The target is a helix-turn-helix protein of the IclR type from Psychrobacter, and the sequence used here may be just one domain of it. The binding site spanned helices, strands and loops, mixing charged and polar side chains with hydrophobic ones.

Target sequence: MMNGPIEKIFRIMRLINSSNQPLNPREIADKTDMNIRTVQRLALHLTEEGLIDFGNRSNGYEFMKKGLKV

Starting nanobody: QVQLQESGGGLVQAGGSLRLSCAASGRTDVIRITGWFRQAPGKEREFVAAIIWSSGSTKYVDSVKGRFTISRDNSKNTVYLEMNSLKPEDTAVYYCGAALYNSSRLSDEEEYAYWGQGTQVTVSS

Predicted complex (target, then binder):
Amino acid sequence: MMNGPIEKIFRIMRLINSSNQPLNPREIADKTDMNIRTVQRLALHLTEEGLIDFGNRSNGYEFMKKGLKV
Amino acid sequence: QVQLQESGGGLVQAGGSLRLSCAASGRTDVIRITGWFRQAPGKEREFVAAIIWSSGSTKYVDSVKGRFTISRDNSKNTVYLEMNSLKPEDTAVYYCGAALYNSSRLSDEEEYAYWGQGTQVTVSS
């Protein structure tokens, strides 16, 4: 099964790092075909580890690759 | 990390009132929606009420409209559920949940990433 915790982290990281726009949790879940609860928890953890950025945007909190200027 | 803790449950006679609290700690800056759900013995967890932190907009299940009020105290990172005119049918464990984005699916429990451990509300006839 390719849906272990490490594979889920890589799917999120691959998506975010390839995106030139911030993504909200619903967008990430849809594009990675992951449970929205899991996406929120993993994305916040990645932010706390300094691996992705997190911004309070006009549309709410969104996740983005490090250093993305918006 | 987000932690949620419910309090304020207890035993009350029908027609009585209780106020539940959902206190958030940790990364409270990332919370966008708080929702209250309840689960009676042998039943699935059901939506009760939710509030969007930024706008104060609220949603209620029909069975509690006019009796329950959800509100938020910005200074304490705490969301309240004021329950009035309580009925035996309101007996359940009440849980609060937090979502990290402005979901349009407020009544859908899968939208909530973090949960408290619950507080018991018992309404006797």

Residues are numbered sequentially along each chain, without an antibody numbering scheme. All structures and outcomes here are computed predictions, and real binding may differ.

At the start, the nanobody's CDR1 loop lay against target L44, F54, N56 and Y61. Its CDR3 loop reached from target P25 and R26 to the helix bearing R37, Q40 and R41. Each mutant was made from, and compared with, the best design so far, called the working design.

## Mutant 1: positions 100 and 113

Two CDR3 substitutions, L to Q at position 100 and A to Q at position 113, sent predicted affinity down sharply. Binder L100 had rested on target Q40 and L44, and A113 on Q40. The mutant could not be placed reliably, so neither glutamine's contacts nor its share of the loss could be read.

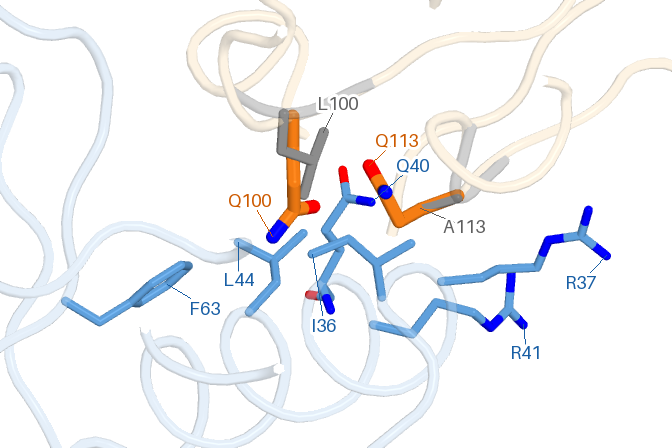
L100Q and A113Q overlaid on the earlier pose near target Q40, R41 and L44, with old side chains gray, new ones orange and target residues blue. Each close-up shows one of several predicted models, with close polar atoms joined by dashes; the text follows the consensus of the predictions, so the two can differ.

## Mutant 2: position 30

Predicted affinity fell with V to M at position 30, in CDR1. Valine had touched target L44 and F54, while methionine touched F54 and Y61. Binder L100 and Y101 also lost their hold on target Q40, which may have outweighed the contacts gained elsewhere.

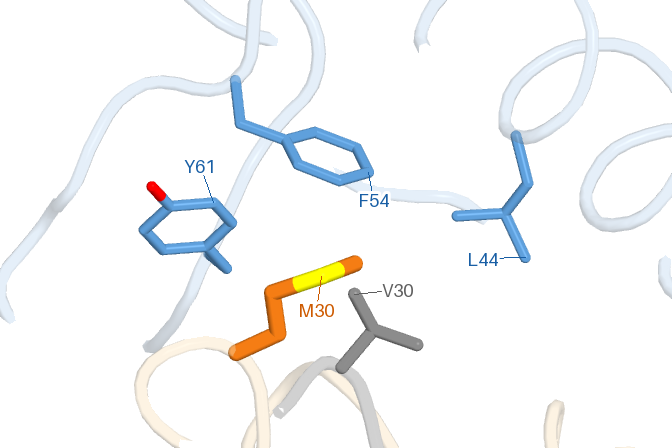
V30M beside target L44, F54 and Y61.

## Mutant 3: position 99

With A to G at position 99, in CDR3, predicted affinity rose. Both residues only grazed target Q40, but binder N102 gained a backbone hydrogen bond with target N59, and binder R32 settled against target G60. Glycine's flexibility may have let the loop fit better. This became the working design.

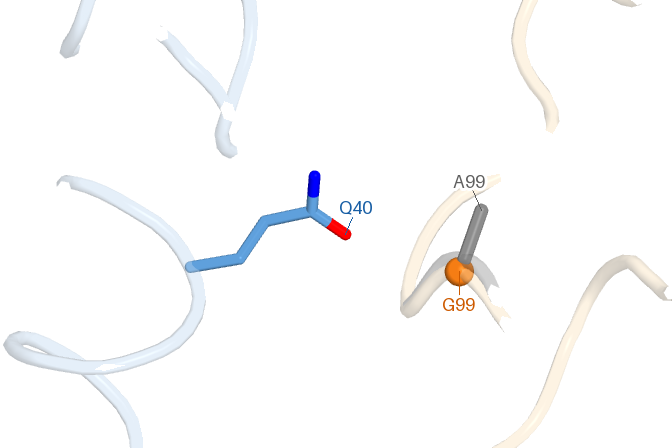
A99G near target Q40.

## Mutant 4: position 30

V to M at position 30, now alongside G99, left predicted affinity about level. Methionine added target F54 and F63 to valine's contacts with L44 and Y61. However, binder R27 lost its salt bridge to target E48, and binder E110 its backbone bond to target R37, perhaps cancelling the gain. Valine stayed.

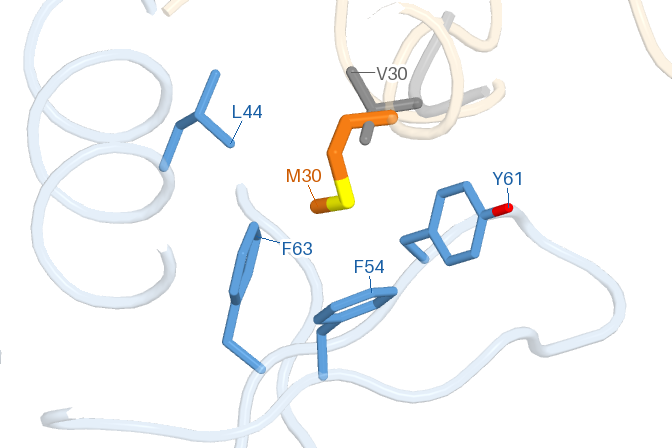
V30M among target L44, F54, Y61 and F63.

## Mutant 5: position 113

A to H at position 113 brought a steep fall in predicted affinity. This CDR3 alanine had sat against target Q40, with backbone hydrogen bonds to R37 and R41. No dependable pose emerged for the mutant, but a histidine ring may be too bulky where the backbone runs so close to the helix.

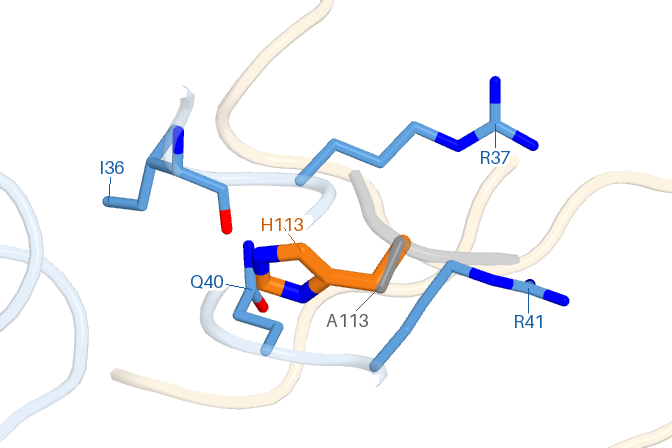
A113H overlaid on the earlier pose beside target R37, Q40 and R41.

## Mutant 6: position 101

Predicted affinity plunged after Y to R at position 101, in CDR3. Tyrosine had nestled among target P25, R26, I36 and Q40, whereas the mutant's binding position was uncertain. Arginine gave up the aromatic ring and would have brought positive charge near target R26, either of which could have hurt.

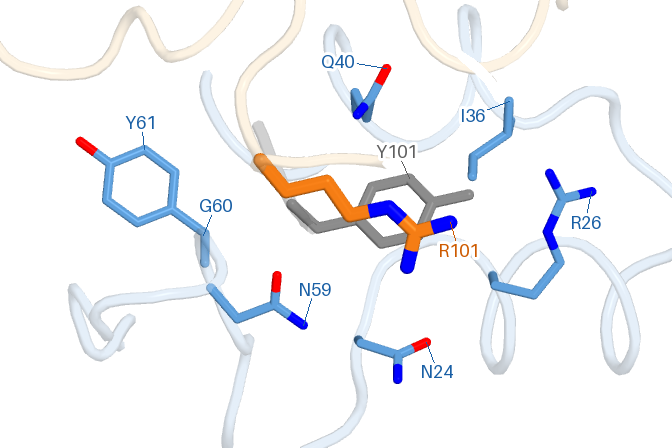
Y101R with target N24, R26, I36 and Q40.

## Mutant 7: position 114

Y to N at position 114, at the end of CDR3, lowered predicted affinity. The tyrosine had leaned on target R41, as aromatic rings often do with arginine. Asparagine, probably too short to do the same, made no consistent contact, and binder N102 lost its backbone bond to target N59.

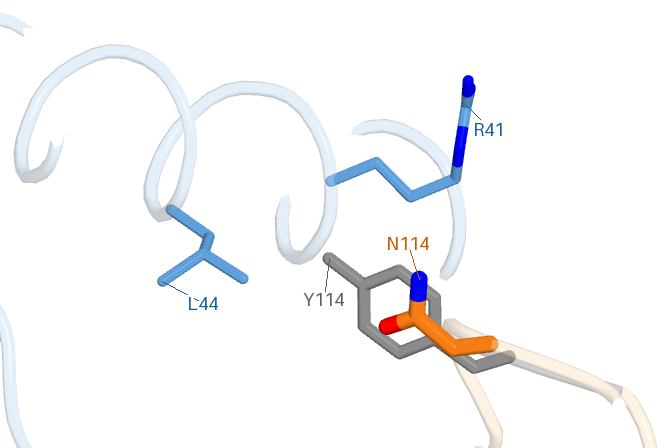
Y114N near target R41 and L44.

## Mutant 8: position 32

After R to F at position 32, in CDR1, predicted affinity rose. Arginine had hydrogen-bonded to target N56 and touched G60. Phenylalanine gave up that bond and lay against N59 and G60, where a flat ring may suit the backbone that glycine leaves exposed.

Binder Y101 shifted too, leaving target R26, I36 and Q40 for N24 and N59 and forming a hydrogen bond to N24. The working design now carried G99 and F32.

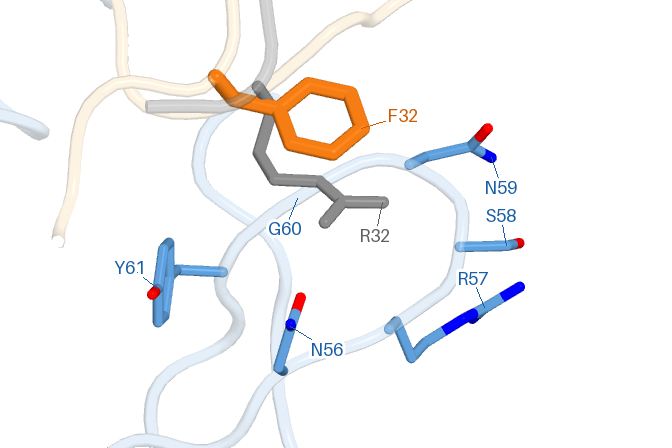
R32F beside target N56, N59 and G60.

## Mutant 9: positions 30 and 113

Combining V to I at position 30 with A to S at position 113 cut predicted affinity heavily. Binder V30 had touched target L44, and A113 had met Q40 and R41. With no trustworthy pose, the loss could not be traced to either of these modest changes.

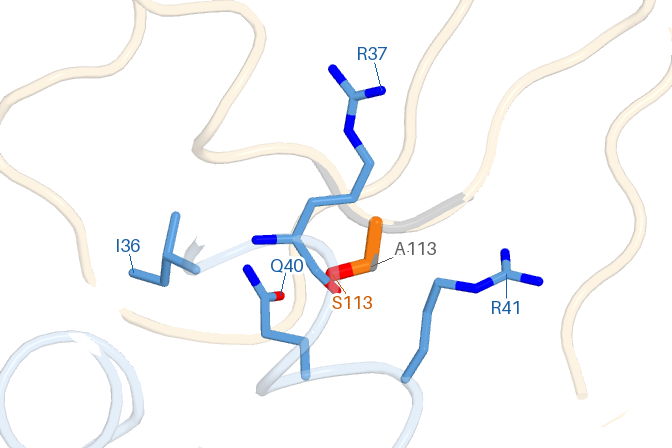
A113S overlaid on the earlier pose near target R37, Q40 and R41.

## Mutant 10: positions 101 and 114

Predicted affinity dropped with Y to W at position 101 and Y to D at position 114. Tryptophan kept tyrosine's neighbours and reached target Y61 and E62 as well, but lacked the hydrogen bond to N24. Aspartate only brushed target R41, where a ring had rested. Either loss could have outweighed the wider contact.

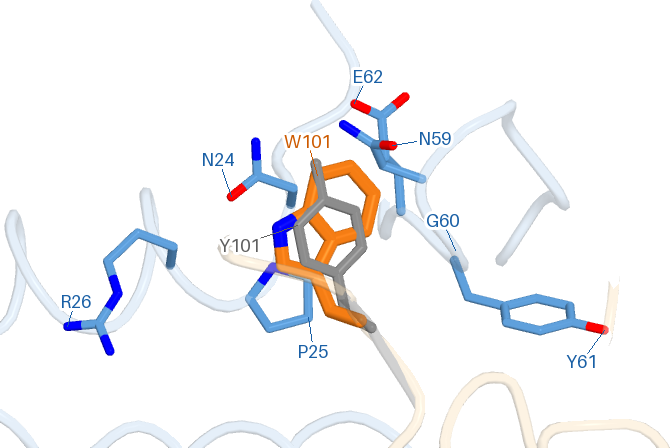
Y101W among target N24, P25, N59, G60, Y61 and E62.

## Mutant 11: positions 32 and 114

F to N at position 32, paired with Y to D at position 114, produced a large fall in predicted affinity. Asparagine kept target G60 but lost N59, and binder Y101 lost its bond to target N24. This time binder D114 formed a salt bridge with target R41, apparently too little to make up for removing both rings.

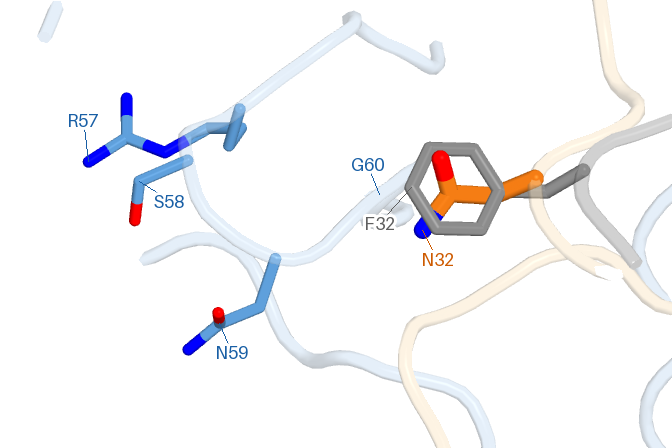
F32N beside target N59 and G60.

## Mutant 12: position 110

E to T at position 110, in CDR3, drove predicted affinity far down. Glutamate's backbone had bonded to that of target R37, while threonine only skimmed the area. Binder D29 lost its bond to target Y61, and binder Y101 its bond to target N24. Negative charge may matter between target R26 and R37, or the substitution may have reshaped the loop.

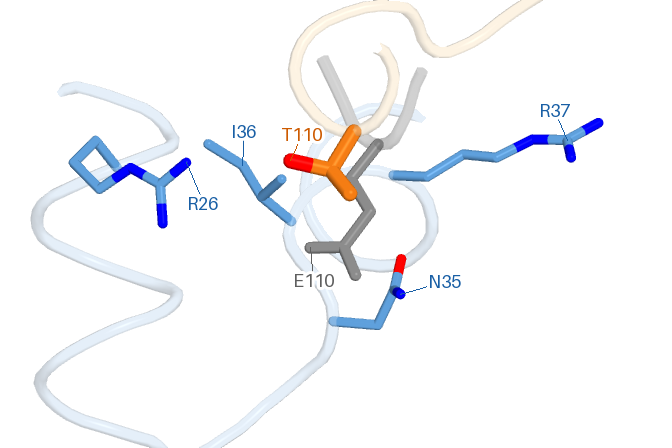
E110T near target R26, I36 and R37.

## Mutant 13: position 32

Predicted affinity declined with F to L at position 32. Leucine still touched target N59 and G60, so its own contacts did not explain the result. Binder Y101, though, slipped from target N24 and N59 back toward R26 and I36, suggesting that the phenylalanine ring helped position it.

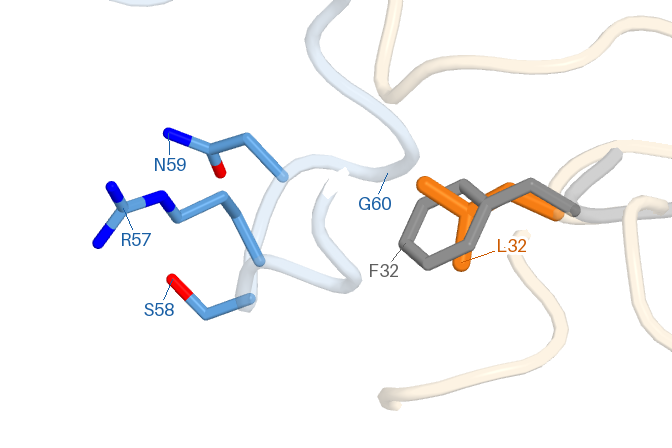
F32L beside target N59 and G60.

## Mutant 14: positions 113 and 114

A to E at position 113 and Y to I at position 114 together caused a severe drop in predicted affinity. The original pair had lain along target Q40 and R41, and the mutant had no convincing pose. Crowding at 113 or losing the ring at 114 could have been responsible, despite glutamate's seemingly suitable charge.

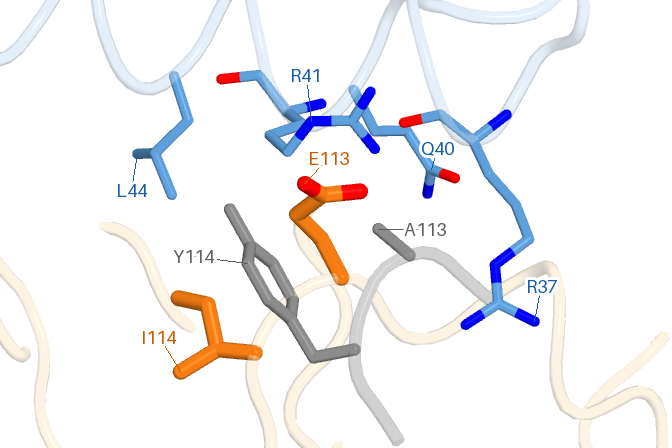
A113E and Y114I near target R37, Q40, R41 and L44.

## Mutant 15: position 101

Y to F at position 101 reduced predicted affinity. Without its hydroxyl, the ring lost the hydrogen bond to target N24 and moved from N24 and N59 toward R26, I36 and Q40. The hydroxyl therefore seemed to tether it in the preferred spot.

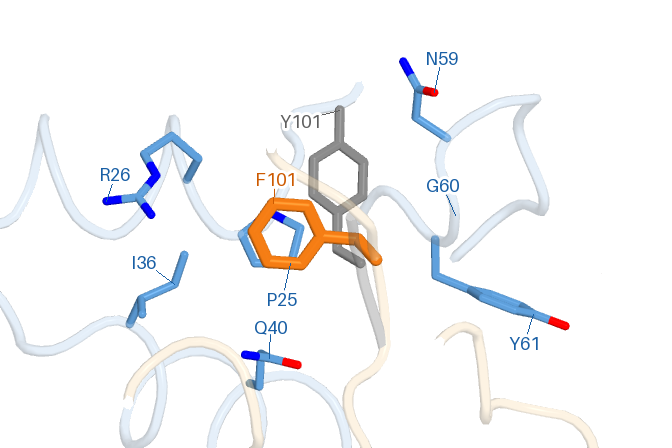
Y101F among target P25, R26, I36, Q40 and G60.

## Mutant 16: position 103

With S to T at position 103, in CDR3, predicted affinity went down. Serine had touched target R26, but threonine found no lasting contact. Binder Y101 again left target N24 and N59, so the added methyl group may have disturbed the surrounding loop.

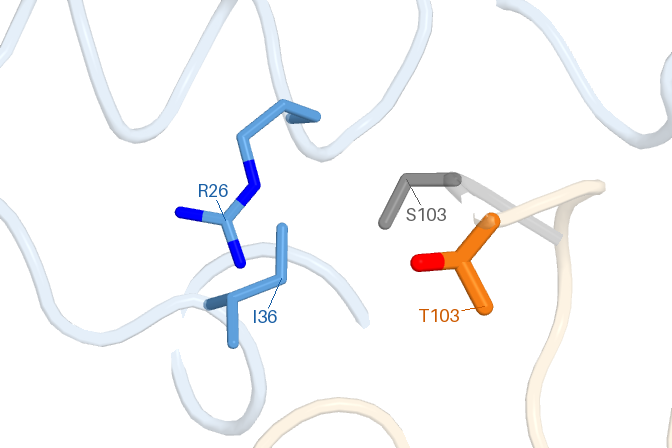
S103T near target R26 and I36.

## Mutant 17: position 101

Predicted affinity fell a long way on changing Y to S at position 101. Serine touched only target P25, giving up N24, N59 and G60, and binder S103 came off target R26. A hydroxyl apparently did little here without a ring to extend its reach and cover the surface.

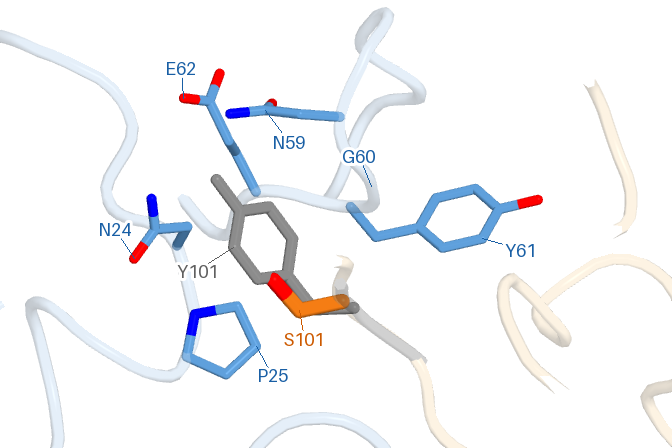
Y101S near target N24, P25, N59 and G60.

## Mutant 18: positions 30 and 111

V to M at position 30, together with E to D at position 111 in CDR3, raised predicted affinity. Valine had touched only target L44, whereas methionine also reached F54, Y61 and F63. Aspartate kept the backbone bond to target Q40 but lost glutamate's salt bridge to R26 and contact with I36, both of which binder E110 made in this design.

Binder R105 also moved away from the like-charged target R26, and binder Q1 gained hydrogen bonds to the backbone of target R41 and H45. Neither substitution was tested alone in this background, so the credit could not be divided. Both were kept.

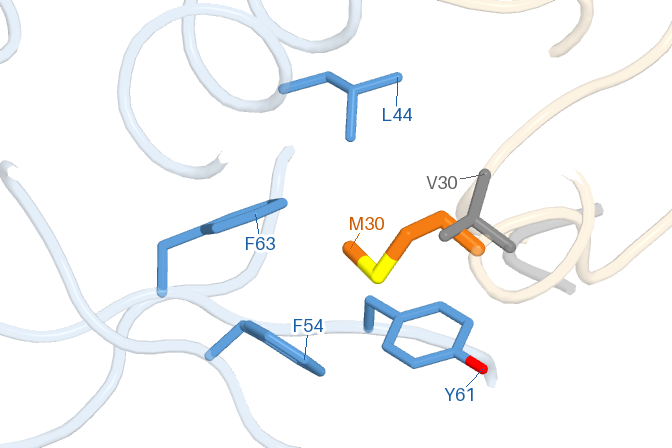
V30M among target L44, F54, Y61 and F63.

## What the predictions favor

The last mutant was the best overall, with a confidently modelled interface and predicted affinity far above the start. It carried M30, F32, G99 and D111.

Final nanobody: QVQLQESGGGLVQAGGSLRLSCAASGRTDMIFITGWFRQAPGKEREFVAAIIWSSGSTKYVDSVKGRFTISRDNSKNTVYLEMNSLKPEDTAVYYCGAGLYNSSRLSDEEDYAYWGQGTQVTVSS

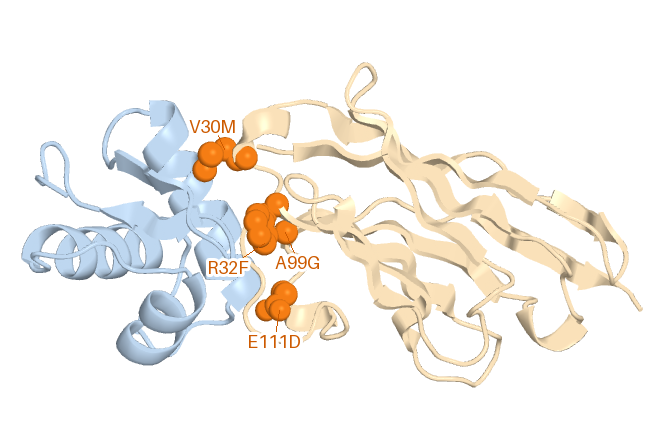
The final complex, with the target pale blue, the binder pale orange and side chains that differ from the start as orange spheres.

The predictions favor aromatic rings at three binder positions: phenylalanine at 32 against target N59 and G60, tyrosine at 101 with a hydrogen bond to target N24, and tyrosine at 114 on target R41. At 101, ring and hydroxyl both appeared to count, and substitutions elsewhere that dislodged this residue from N24 came with lower predicted affinity.

Binder position 30 faced the hydrophobic patch of target L44, F54, Y61 and F63. Methionine covered it, but its value depended on the rest of the design. Binder L100 bonded through its backbone to target Q40 and Y61, though it was never varied alone.

Elsewhere in CDR3, the predictions favor small residues, with glycine at 99, serine at 103 and alanine at 113, and an acidic pair at 110 and 111, with glutamate at 110 facing target R26. They argue against stripping away the rings, putting arginine at 101 or threonine at 110, and enlarging position 113. Every mutant that replaced that alanine fell sharply in predicted affinity, although only histidine was tested on its own.